The target is an ester cyclase.

Target sequence: MQTLNDIYLAYLDSLNHQAFDELGTFVDDNVEHNGRPFGLSGYRDMLVKDFADIPDLRFEAEILVSDATRLAARLFFDCTPKSIFMDLPVNGRRVQFCEHVFYDFEQAKIRRVWSVLDKVAIERQLG

Starting binder sequence: MEDDDDDDDFRQIFEAVLEIFEEEGENRENYEEILEWLEEIARRRGDDALEELFEIQRARLEAQ

Computed backbone of the complex, before any changes:
Amino acid sequence: MQTLNDIYLAYLDSLNHQAFDELGTFVDDNVEHNGRPFGLSGYRDMLVKDFADIPDLRFEAEILVSDATRLAARLFFDCTPKSIFMDLPVNGRRVQFCEHVFYDFEQAKIRRVWSVLDKVAIERQLG
Amino acid sequence: MEDDDDDDDFRQIFEAVLEIFEEEGENRENYEEILEWLEEIARRRGDDALEELFEIQRARLEAQ
Repeated sequence: MQTLNDIYLAYLDSLNHQAFDELGTFVDDNVEHNGRPFGLSGYRDMLVKDFADIPDLRFEAEILVSDATRLAARLFFDCTPKSIFMDLPVNGRRVQFCEHVFYDFEQAKIRRVWSVLDKVAIERQLG
Repeated sequence: MEDDDDDDDFRQIFEAVLEIFEEEGENRENYEEILEWLEEIARRRGDDALEELFEIQRARLEAQ
């Protein structure tokens, strides 16, 4: 049986290829994001918008920790948001930041997601 | 083993989340859920020192 680490890395690879038609392979139809019932379509819409706002967006895992049903990741981003990102006027500047993200999996699919982005790190780069 | 090495990936994630909580100074439901999440995985792993540390940090956030 695949580990959650293996499944998650395949998920990130699919995001990096923008294979959003395949998102239901990795994400449950009833997925929740930060306590909100996004559902698969809402989750897909979020990702489509993220890549539209940040065309050079790429997901890279620096740290993965998991057990049978839960996974925590530190993701590193080095990218160029076109305009406003997290209410900050990044405006085409290249920035680096981390996201810490926590997942509950059900039947090997992402069911619940909690995300923490380091907004202060971006603010400091914008000066 | 309360004095595990700094290469403990779980501890590194915990420390990073703590720093974000301290910098933002926010007492959010999302942060409380994340601390509860971390505490549970530490319990499943049998790491009593991390469990205790998470409980202390949760109590500090609740006291704000």

All structures and binding outcomes here are computed predictions, not measurements.

The first step is I13L/N30V. In the binder's first helix, I13 lies against the target's strand residues I63, A72, A73, H100 and F102, while N30 in its second helix hydrogen-bonds to the target's loop residue N34. Bearing these substitutions, the binder is predicted to bind much more strongly. L13 keeps the target's I63, A72 and F102, trading A73 and H100 for R74, and V30 rests against N34. Leucine may fit this largely nonpolar surface better, and valine may suit a snug contact, but the credit can't be divided. The variant becomes the parent sequence.

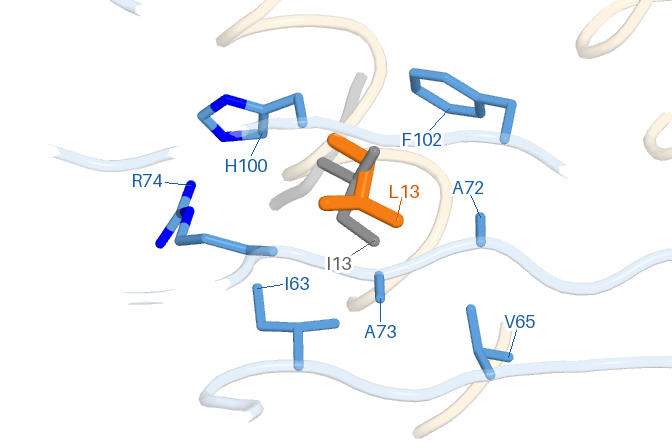
I13L among the target's I63, A72, R74, H100 and F102, with the old side chain in gray, the new one in orange and target residues in blue. Here and below, any dashes link polar atoms that lie close in one sampled model; the text follows the consensus of the predictions, so the two can differ.

Next comes D6K/V17A, both in the first helix, where D6 touches the target's V65 and V17 touches its H100 and F102. If you make this pair, predicted binding drops sharply. K6 hydrogen-bonds to the backbone of the target's S66, while A17 keeps only F102, which the binder's L13 now loses. Thinner nonpolar packing is a plausible cause, though the charge reversal could also matter.

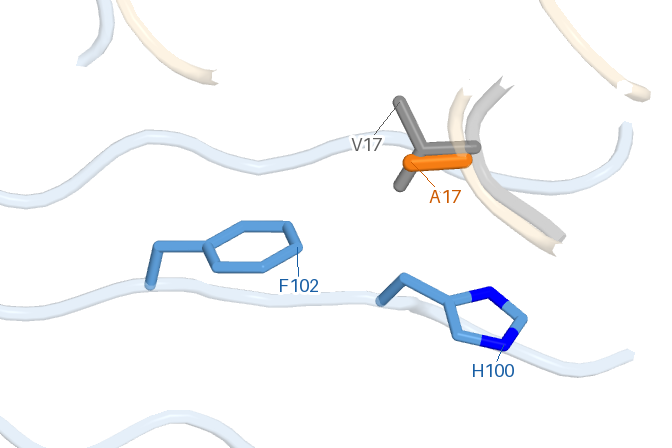
V17A beside the target's H100 and F102.

R44E reverses a charge in the second helix. R44 forms a salt bridge with the target's D67 and a hydrogen bond with T69, but also lies against its positive R70. With R44E, the modelled complex seems more loosely bound. E44 pairs with R70, as does the binder's E40, yet it now faces the like charge of D67. The T69 bond goes, along with a backbone hydrogen bond between the binder's W37 and R70. The new salt bridges apparently don't repay those losses.

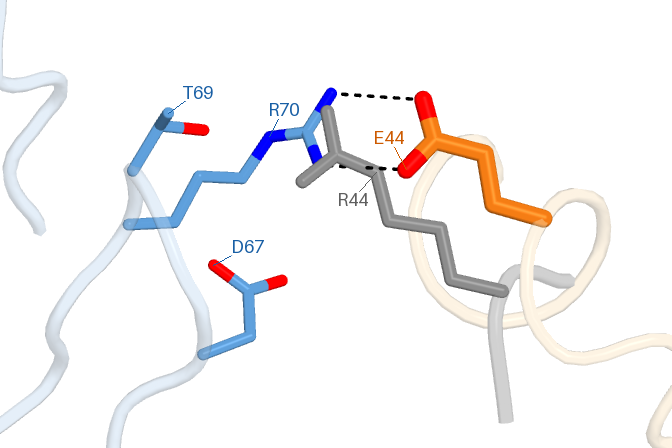
R44E with the target's D67, T69 and R70.

N27M changes a binder loop residue that has no lasting contact with the target. By the model's reckoning, the variant is a far weaker binder than the parent sequence. M27 reaches the target's N34 and the binder's V30 picks up the target's W114, while its D6 loses V65. These contacts hardly explain so large a drop. Asparagine often suits tight turns, so the binder's own loop may be what suffers.

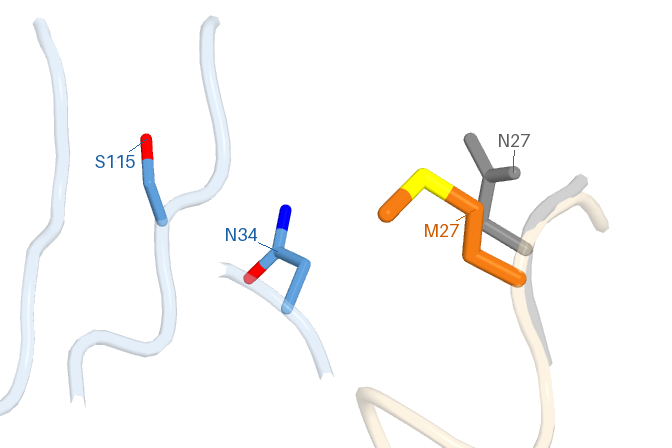
N27M near the target's N34 and S115.

The following step is R44E/R58K, which pairs the change facing the target's D67, T69 and R70 with one in the third helix, where R58 has no regular target contact. The prediction is that this may render the binder less potent than the parent sequence. K58 also stays clear of the target. E44 again bridges to R70 at the expense of D67 and T69, and the binder's W37 again loses its backbone bond, so R44E is probably enough to explain the result.

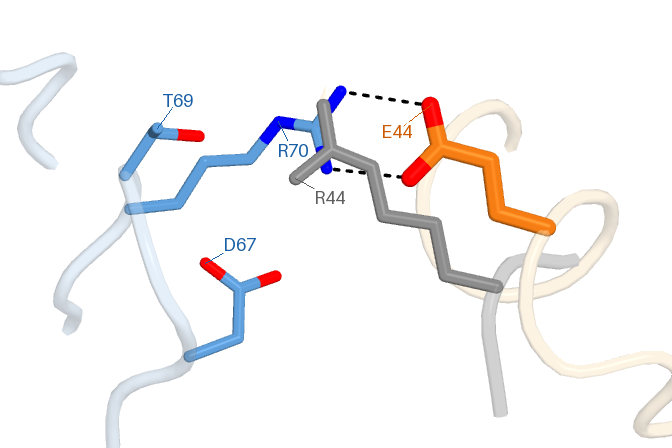
R44E, from the R44E/R58K variant, with the target's D67, T69 and R70.

D6K/N27M replaces the aspartate resting on the target's V65 and the loop asparagine that sits off the interface. Swap in both and the binder ends up much weaker in the prediction. K6 finds no stable partner, and M27 again touches the target's N34. Since N27M alone gives a large drop, this says little about the lysine.

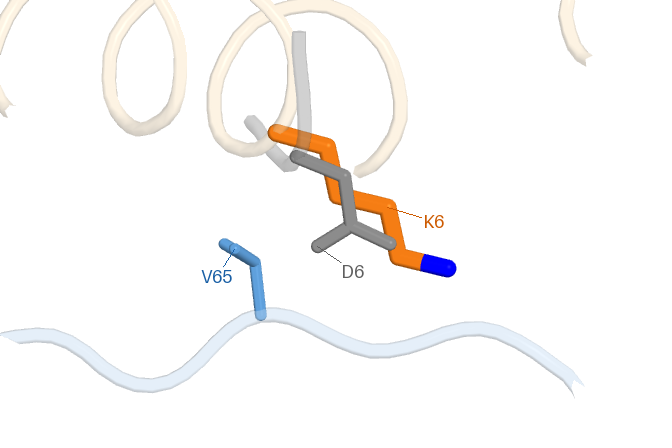
D6K beside the target's V65.

D6K/R44E reverses two charges, at the binder's contact with the target's V65 and at its contact with D67, T69 and R70. Bearing this pair, the binder is expected to bind far less strongly. K6 is off the target, E44 bridges to R70 but sits close to D67, and the binder's W37 backbone bond and E40 contact with R70 both go. The drop exceeds that for R44E alone, suggesting that K6 has a cost of its own. A positive charge is generally unfavorable near the start of a helix, which may contribute.

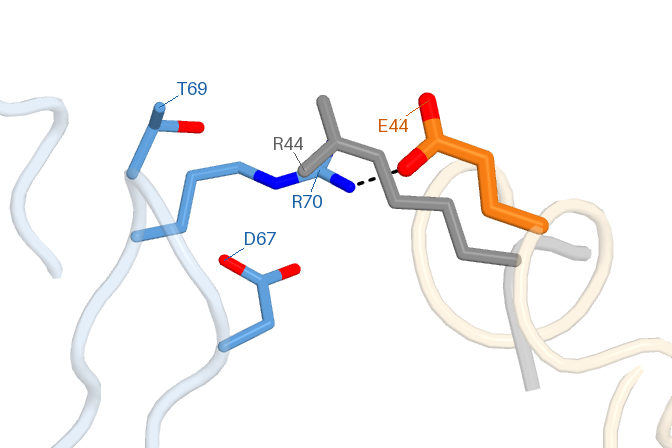
R44E, from the D6K/R44E variant, with the target's D67, T69 and R70.

Now V17A is tried alone, shortening the side chain that lies on the target's H100 and F102. If you make this substitution, computed binding goes down steeply. A17 holds F102 but not H100, and the binder's L38 also loses F102. Its L13 and V30 pick up the target's A73 and W114, evidently without compensating. Alanine seems too small to cover these rings, which could account for the D6K/V17A result too.

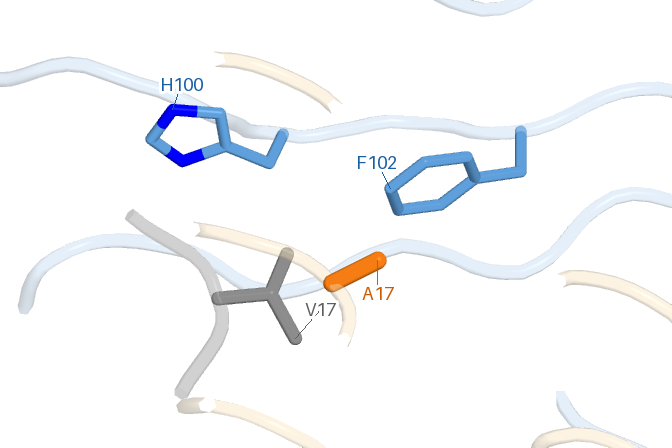
V17A on its own, with the target's H100 and F102.

D6P/L38V alters D6, on the target's V65, and second-helix L38, on its F102. With this pair, the predicted complex seems less tightly bound. Both new side chains only graze their former partners. Elsewhere, the binder's F10 and L13 gain the target's A72 and A73, and its W37 hydrogen-bonds to the backbone of the target's Y103. Looser packing may be responsible, or the helices may dislike proline and valine, and either substitution could be the cause.

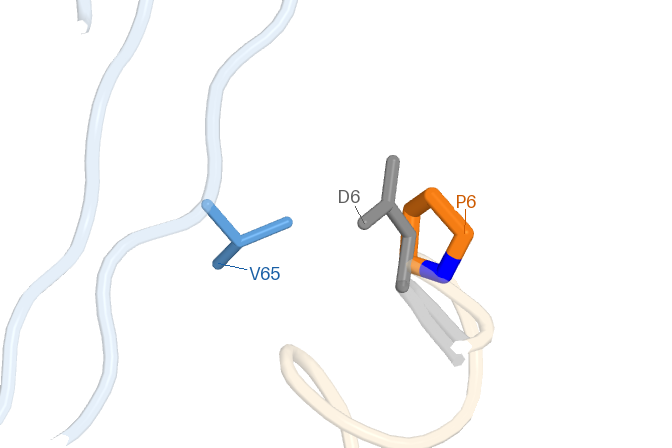
D6P beside the target's V65.

Q57I puts a nonpolar side chain in the third helix, where Q57 makes no persistent contact with the target. By the model's reckoning, this variant is a stronger binder than the parent sequence. I57 stays off the target too, but the interface rearranges. The binder's F14 takes over from L13 and L38 on the target's F102, and its W37 and R45 hydrogen-bond to the target's backbone at Y103 and S66. The effect is presumably indirect, perhaps through the way the binder's helices sit together. Q57I joins I13L/N30V in the parent sequence.

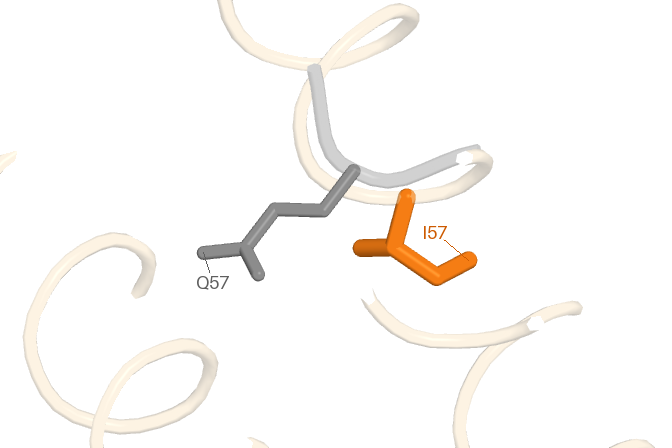
Q57I, with no target residue close enough to be drawn.

A16E/N27M combines the loop substitution with one at A16, a first-helix residue touching the target's H100. According to the prediction, the pair may render the binder much less potent than the parent sequence. E16 makes a salt bridge with the target's R74 and a hydrogen bond with H100, M27 merely brushes the target's N34 and S115, and the binder's R45 loses S66. The glutamate's chemistry looks sensible, but every variant carrying N27M has dropped sharply, so A16E can't be judged separately.

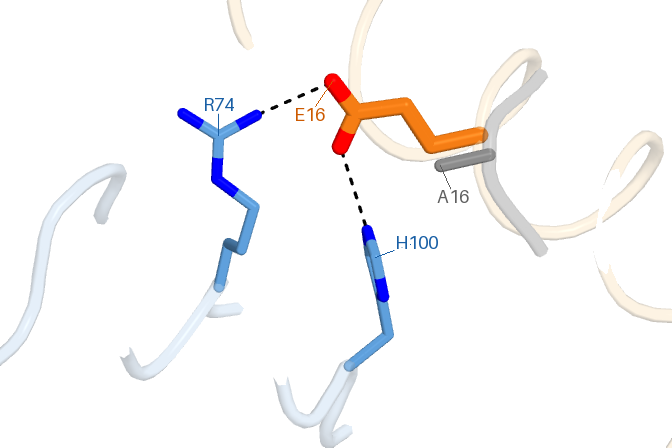
A16E with the target's R74 and H100.

In D6K/I20S, the residue on the target's V65 changes along with first-helix I20, which lies against the target's V116 and D118. Swap these in and you get a far weaker predicted binder. The model cannot place it on the target with confidence, so there are no new contacts to interpret. Losing a bulky nonpolar side chain is a reasonable suspect, though the lysine may contribute.

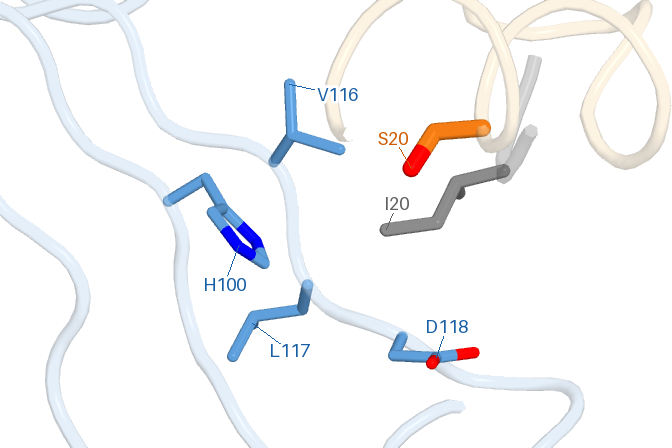
I20S near the target's V116 and D118, with the variant laid onto the earlier design's pose.

The next step makes I20S by itself, at the same contact with the target's V116 and D118. Bearing this substitution, the binder is predicted to bind much less strongly. S20 scarcely reaches V116, and the whole binder shifts. Its L13, F14 and V17 lose the target's R74, F102 and H100 respectively, while its L13, N27 and W37 find the target's V65, W114 and D67. A small polar serine probably can't replace the packing that holds this end of the helix in position.

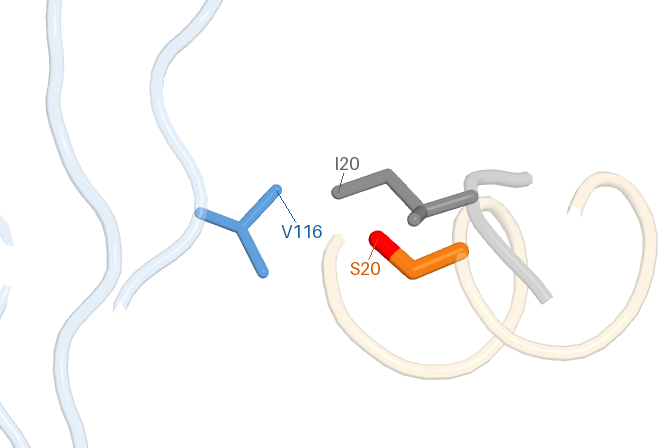
I20S beside the target's V116, with the old binder laid onto the new pose.

L13A trims the binder side chain that rests on the target's I63, A72 and R74. If you make it, expected binding falls a long way. No reliable placement of the binder emerges. The likely reading is that this patch needs a large nonpolar group, and a lone methyl leaves it unfilled.

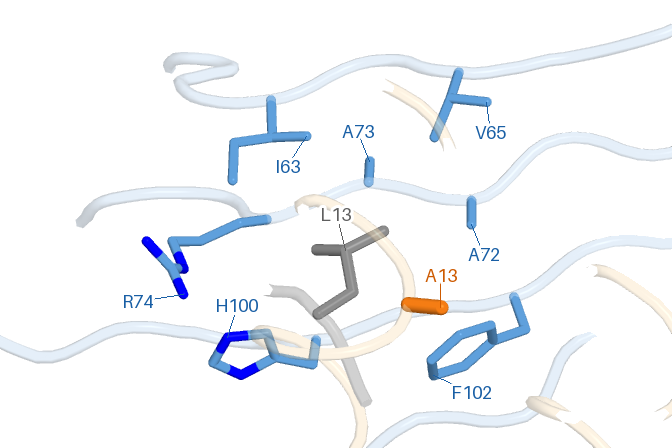
L13A near the target's I63, A72 and R74, with the variant laid onto the earlier design's pose.

F21N changes a first-helix phenylalanine that has no consistent contact with the target. With F21N, the computed complex seems far more loosely bound. Its arrangement is uncertain, and no lost side-chain contact at this position explains the result. F21 may support the binder's own core, where a small polar asparagine would be a poor stand-in.

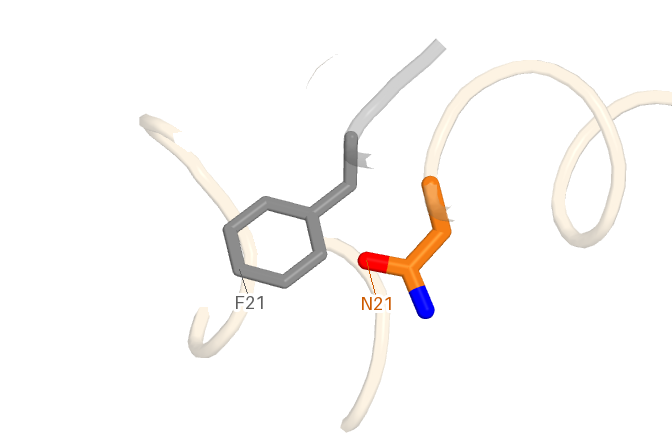
F21N, with no target residue near enough to be shown.

D6N/L13I removes the charge beside the target's V65 and restores the starting isoleucine where L13 touches the target's I63, A72 and R74. By the model's reckoning, the variant is a weaker binder than the parent sequence. N6 keeps V65, and I13 returns to its original partners, regaining A73, H100 and F102 but losing R74. This fits a preference for leucine's shape even though isoleucine touches more of the target, but D6N could also be responsible.

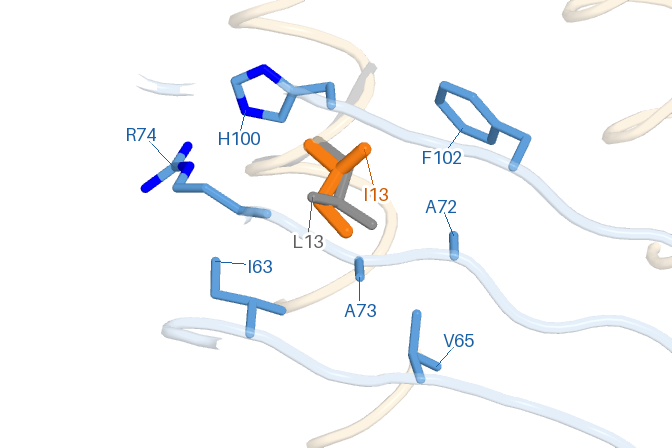
L13I among the target's I63, A72, A73, R74, H100 and F102.

F14L removes the first-helix aromatic ring that lies against the target's F102. In the model, this may render the binder much less potent than the parent sequence. L14 no longer holds a target contact, the binder's L38 returns to F102, and the backbone hydrogen bonds to the target's Y103 and S66 disappear. That undoes much of the rearrangement seen with Q57I, suggesting that the ring helps sustain it.

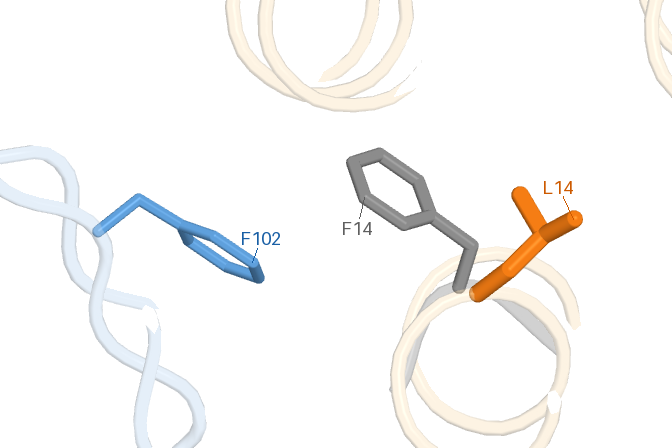
F14L beside the target's F102.

V17A is now made in the parent sequence that carries Q57I, where V17 still touches the target's H100 and F102. Swap it in and the binder ends up far weaker by prediction, this time without a trustworthy placement on the target. The need for valine's bulk seems to hold in both backgrounds.

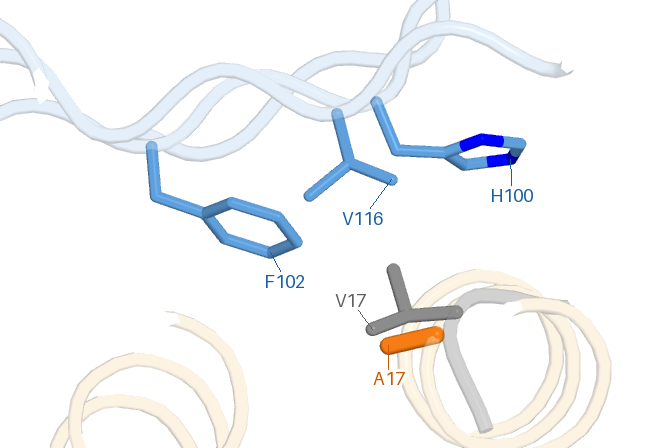
V17A in the Q57I background, near the target's H100, F102 and V116.

The best design overall carries I13L/N30V/Q57I. It has a confidently modelled interface and is predicted to bind much more strongly than the starting binder.

Final binder sequence: MEDDDDDDDFRQLFEAVLEIFEEEGENREVYEEILEWLEEIARRRGDDALEELFEIIRARLEAQ

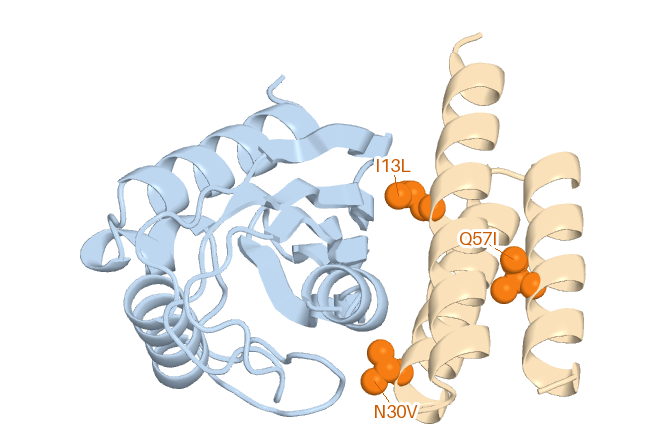
The whole final complex, with the target in pale blue, the binder in pale orange and the side chains that differ from the start as orange spheres.

For this target, the predictions favor a binder that covers its strands with substantial nonpolar side chains. The first helix supplies L13 for the target's I63, A72 and R74, aromatic F14 for F102, V17 for H100 and F102, and I20 for V116 and D118. Shrinking any of these carries a large predicted cost. On the second helix, the binder's W37 spans the target's R70, L71, A72, F102 and W114 and hydrogen-bonds to Y103 and D104, with the binder's I34 alongside, though neither was varied. The binder's V30, against the target's N34, is favored only as part of a pair with L13.

At the polar edge, the predictions prefer arginine at binder position 44, facing the target's D67 and T69, over a glutamate that pairs with R70. They lean toward keeping the binder's D6 and away from lysine there, although that position was never changed alone. Away from the interface, they favor isoleucine at 57 and disfavor asparagine at 21 and methionine at 27, probably because these positions shape the binder that the target meets.